The binder covers a mostly helical surface of a GST N-terminal domain-containing protein from Rotaria sp. Silwood2, where hydrophobic side chains lie beside a charged stretch and its adjoining loop. All structures and effects on binding described here come from computation, not experiment.

Target: MATQTSDDIKLRLHYWNCRGRVQSVRYMLEDIAYAHKNVDYKEDFELLEKNTELWPIHKADETISGPFRNLPVLHWNDTHTFGQTLTLGQLLARKFDLYGKLTSSTNDVDLLHSYIDGVVSCAYTDVISSVLTCIWNCVNFADENNLAARLVKKITNDLKALENLLKKS

Starting binder: YKMTKEEKKFVRFLSKKVRKYDNPFLSLLIFFALLQIEELLLEIVEASADKPNSKKPFKKAEKIMKSSIFS

Mutations are always in the binder. Each mutant is built on, and compared with, the incumbent, the best design so far.

R19->K + Q36->E gives a large predicted loss. In the starting design, binder R19 forms a salt bridge with target D31, and Q36 hydrogen-bonds to the target backbone at G20, R21 and S24. Glutamate lacks glutamine's hydrogen-bond donor, which may matter, but the mutant has no reliable pose and the mutations cannot be separated.

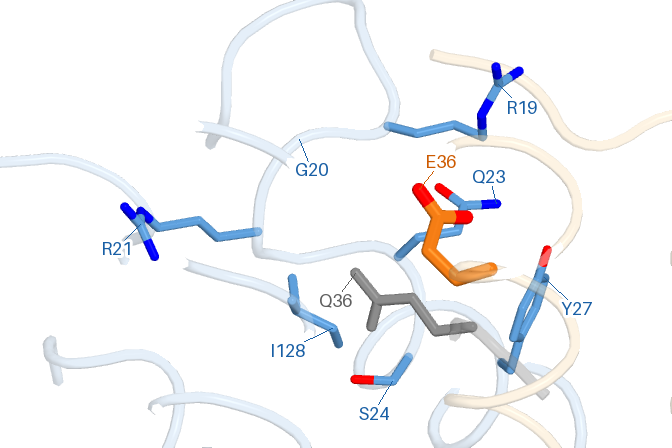
Q36->E near target G20, R21 and S24, with the old side chain gray, the new one orange and target residues blue. Dashes in these pictures mark polar contacts in a single prediction; a bond that most other predictions lack is treated as absent in the text.

L28->I + F32->Y is predicted to destabilize the complex. Y32 adds a hydrogen bond to target D31, but the pose shifts, and I28 loses leucine's backbone hydrogen bond and most of its packing with target L98. Weaker anchoring there may outweigh the new bond.

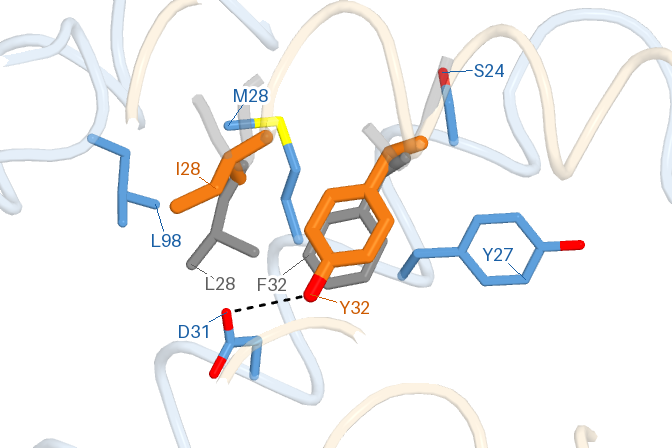
F32->Y + L28->I with target Y27, M28, D31 and L98.

With E39->D, computed binding goes down. E39 packs against and hydrogen-bonds to target Y27. Aspartate keeps the charge but is one methylene shorter, so reach may matter, though the new pose is too uncertain to tell.

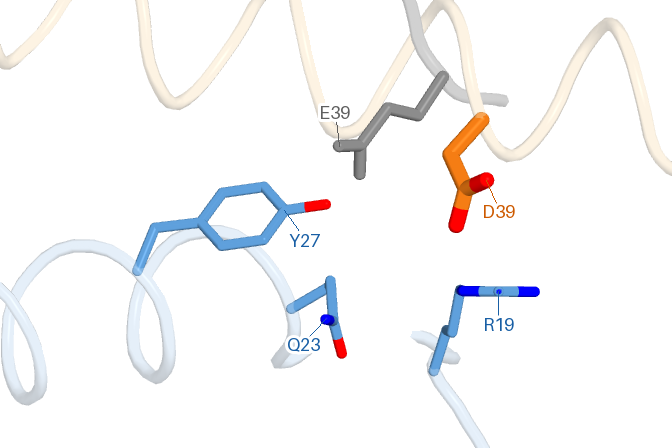
E39->D beside target R19, Q23 and Y27.

S27->Y + Q36->N is computed to be unfavorable. The small S27 hydrogen-bonds to the backbone of target L98 and Y99. Tyrosine could crowd that loop, and asparagine could fall short of Q36's partners; without a dependable pose, both remain guesses.

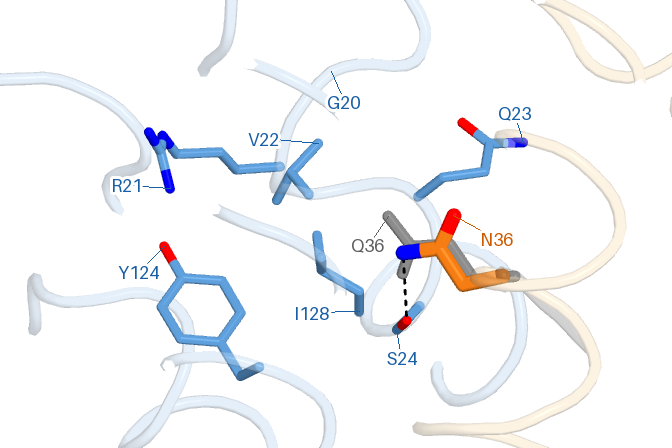
Q36->N among target G20, R21, Q23 and S24.

R19->Y is predicted to destabilize the complex severely, and no credible pose emerges. Tyrosine cannot replace the salt bridge to target D31, which suggests that this acid needs a positive partner.

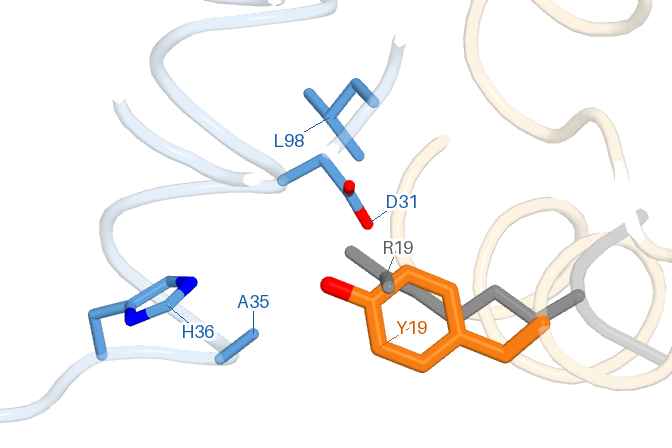
R19->Y near target D31, A35 and L98.

F25->M yields a predicted gain and becomes the incumbent. Phenylalanine packs on target Y115, while methionine reaches both Y115 and I116. Its flexible chain probably fits this hydrophobic patch better than a rigid ring.

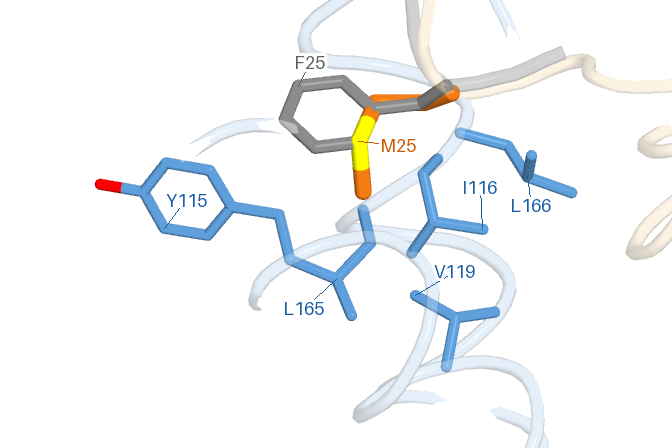
F25->M with target Y115, I116 and L165.

A33->Y is predicted to stabilize the complex and is carried forward. Alanine contacts only target Y124; tyrosine extends to S24, M28 and V120 too, apparently filling space left empty. Binder F32 gives up its contact with target S24, and binder R12 gains a salt bridge to target E30.

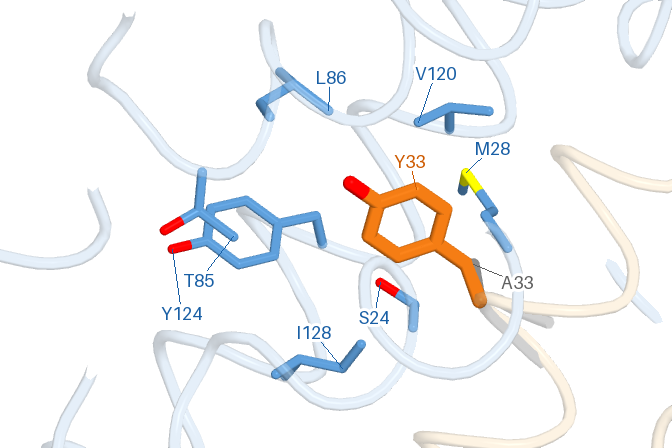
A33->Y among target S24, M28, V120 and Y124.

With S15->R + Q36->H, computed binding goes up, and both mutations are kept. R15 turns serine's hydrogen bond to target D31 into a salt bridge, while binder R19 loses its own bridge there. H36 retains hydrogen bonds to target G20 and S24, drops the one to R21, and adds packing on R21 and V22. Binder E39 now pairs with target R19. Either mutation could account for the gain.

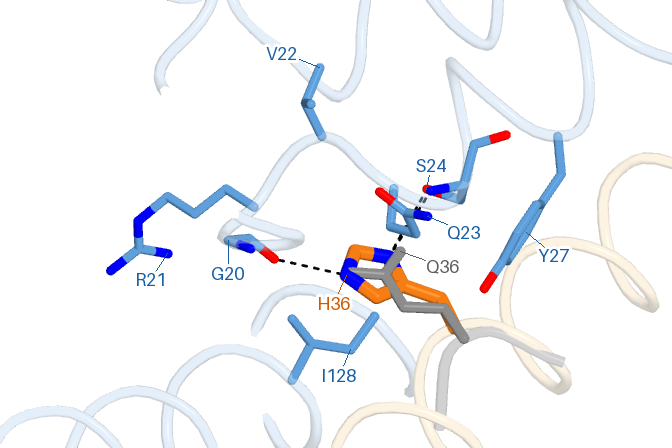
Q36->H against target G20, R21, V22 and S24.

M25->I + I37->V leaves computed binding about level and is not adopted. The pose shifts: position 25 moves from target Y115 and L165 to L98, Y99 and G100, and the shorter V37 loses target A123. New packing by binder L26 on target I116 and V119 may compensate.

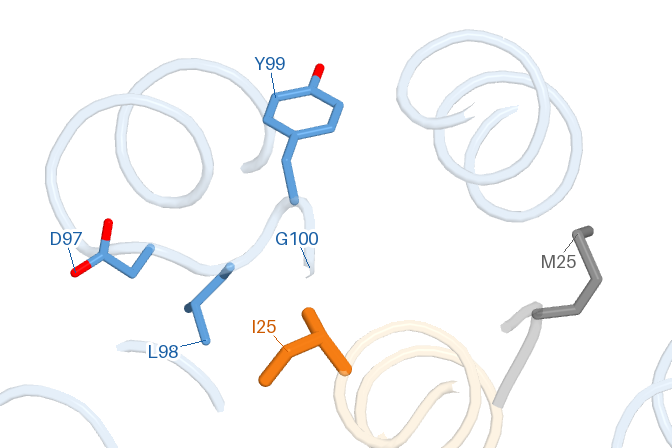
M25->I near target L98, Y99 and G100, with the old binder superimposed on the new pose.

K8->P + L28->I brings a large predicted loss. P8 gives up lysine's packing on target E30, and proline probably disturbs the first helix. I28 loses the packing and backbone hydrogen bond with target L98, merely grazing D31. Both mutants containing I28 fare badly, although neither isolates it.

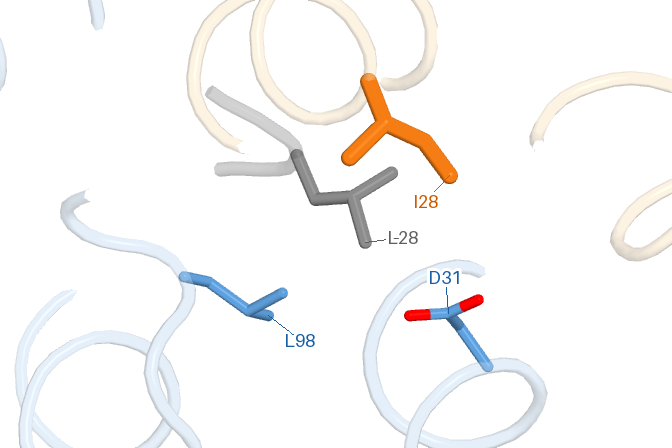
L28->I with target D31 and L98.

K8->R + I30->M is computed to be roughly neutral, so the incumbent stands. Arginine packs on target E30 as lysine does. M30 keeps target V119 and trades I116 and L165 for L166, plausibly an even exchange of hydrophobic contacts.

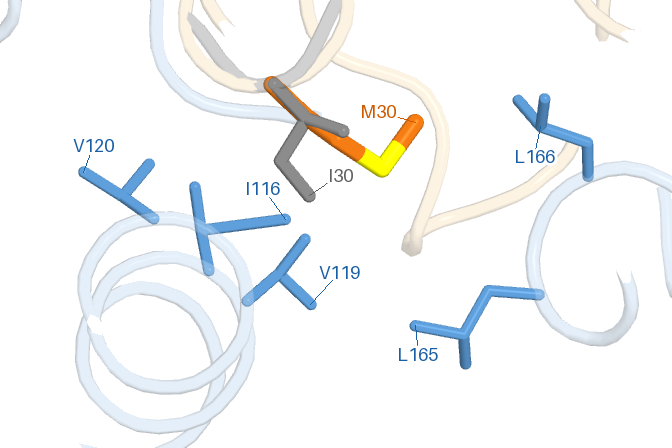
I30->M among target I116, V119, L165 and L166.

I69->V makes little predicted difference and is set aside. Isoleucine only brushes target L166 and valine has no persistent contact, so there seems little to lose here.

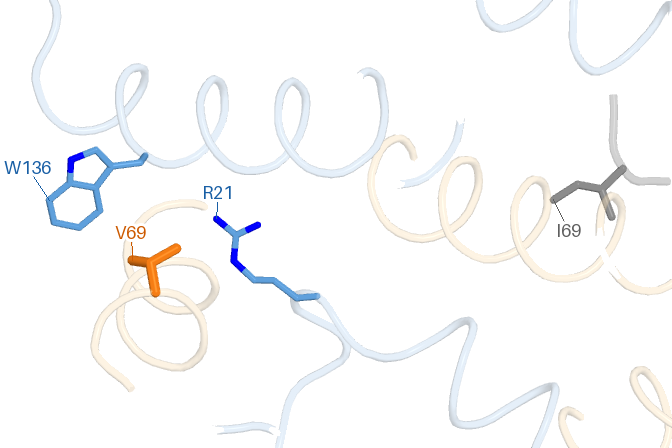
I69->V with target R21 and W136, the old binder overlaid on the new pose.

E39->P is computed to be unfavorable. Proline still packs on target R19 but cannot form glutamate's salt bridge, and it may strain the second helix. Together with the aspartate result, this suggests that both length and charge count here.

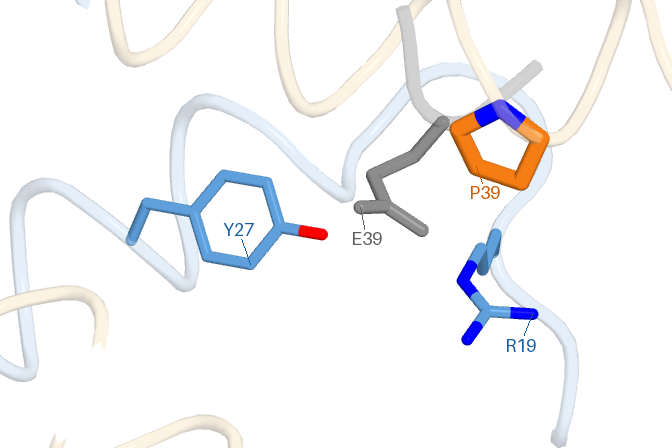
E39->P beside target R19 and Y27.

A47->L produces a predicted gain and joins the incumbent. Alanine grazes target C138, and leucine lightly touches both I135 and C138. Elsewhere, binder S27 gains a hydrogen bond to the target L98 backbone, while binder L40 and I44 lose target V131. These small changes do not clearly explain the gain.

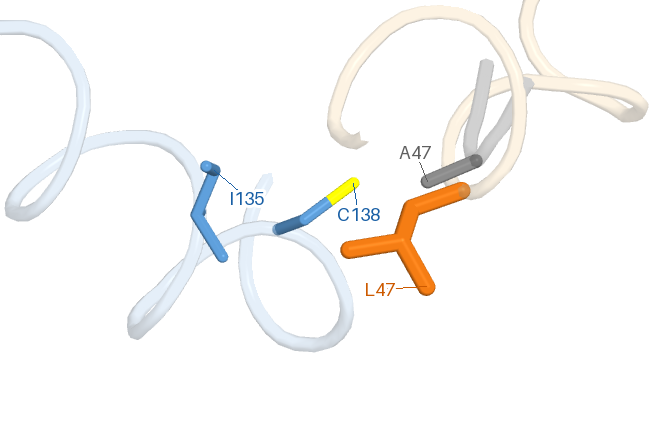
A47->L near target I135 and C138.

I64->D + S68->E is predicted to destabilize the complex. Serine's hydrogen bond to target E163 gives way to a close approach of like charges, which may cost more than E68's new salt bridge to target K167 returns. D64, like isoleucine, only skims E163, but adds another acid nearby.

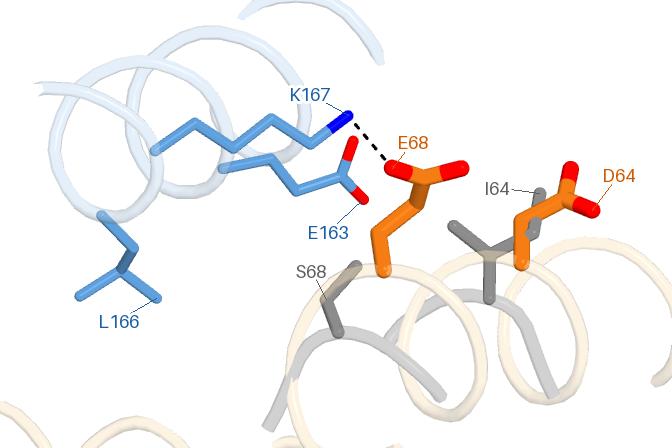
S68->E + I64->D with target E163, L166 and K167.

I64->D + S71->K gives a predicted loss. Neither new residue holds a lasting target contact, nor does the original S71. Binder R15 loses packing on target D31, and binder S27 its bond to target L98. The shared D64 is a suspect in both losses, perhaps by weakening the third helix, but local contacts do not settle it.

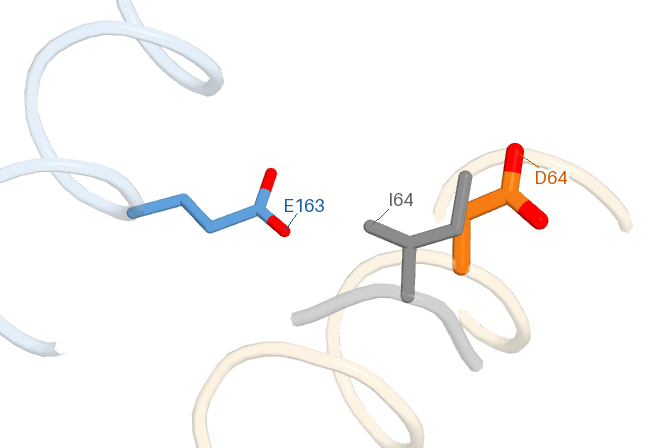
I64->D beside target E163.

The best design overall carries S15->R + F25->M + A33->Y + Q36->H + A47->L. Its modelled interface is confident, and its predicted binding is far better than that of the starting design.

Final binder: YKMTKEEKKFVRFLRKKVRKYDNPMLSLLIFFYLLHIEELLLEIVELSADKPNSKKPFKKAEKIMKSSIFS

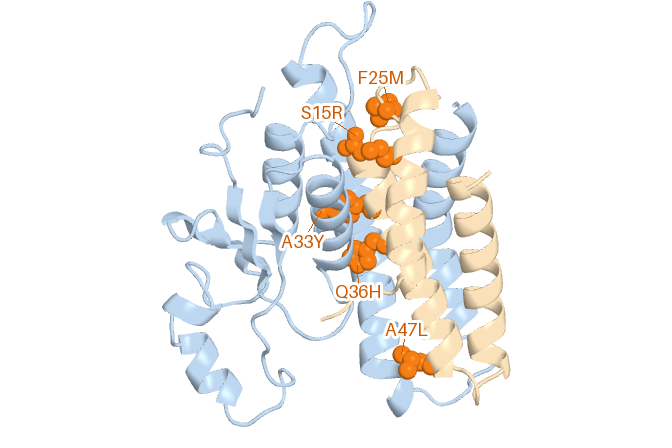
The whole final complex, target pale blue and binder pale orange, with side chains that differ from the start as orange spheres.

The predictions favor a binder whose second helix fills the target's hydrophobic surface. Tyrosine at binder position 33 reaches target V120 and Y124, with binder L29, I30, F32 and I37 packing around it. Flexible methionine suits position 25 near target Y115, and leucine is favored at 47, for less obvious reasons. Binder S27 and L28 hold the target backbone at L98 and are best retained.

On the polar side, the predictions favor arginine facing target D31, supplied first by binder position 19 and later by 15. Position 39 prefers glutamate, which pairs with target R19. At 36, glutamine or histidine can hydrogen-bond to the target backbone at G20 and S24.

The results argue against proline in the contacting helices, a shorter acid at 39 and tyrosine at 19. On the weaker evidence of paired mutations, they also discourage isoleucine at 28, glutamate or asparagine at 36, and acids at 64 or 68 near target E163.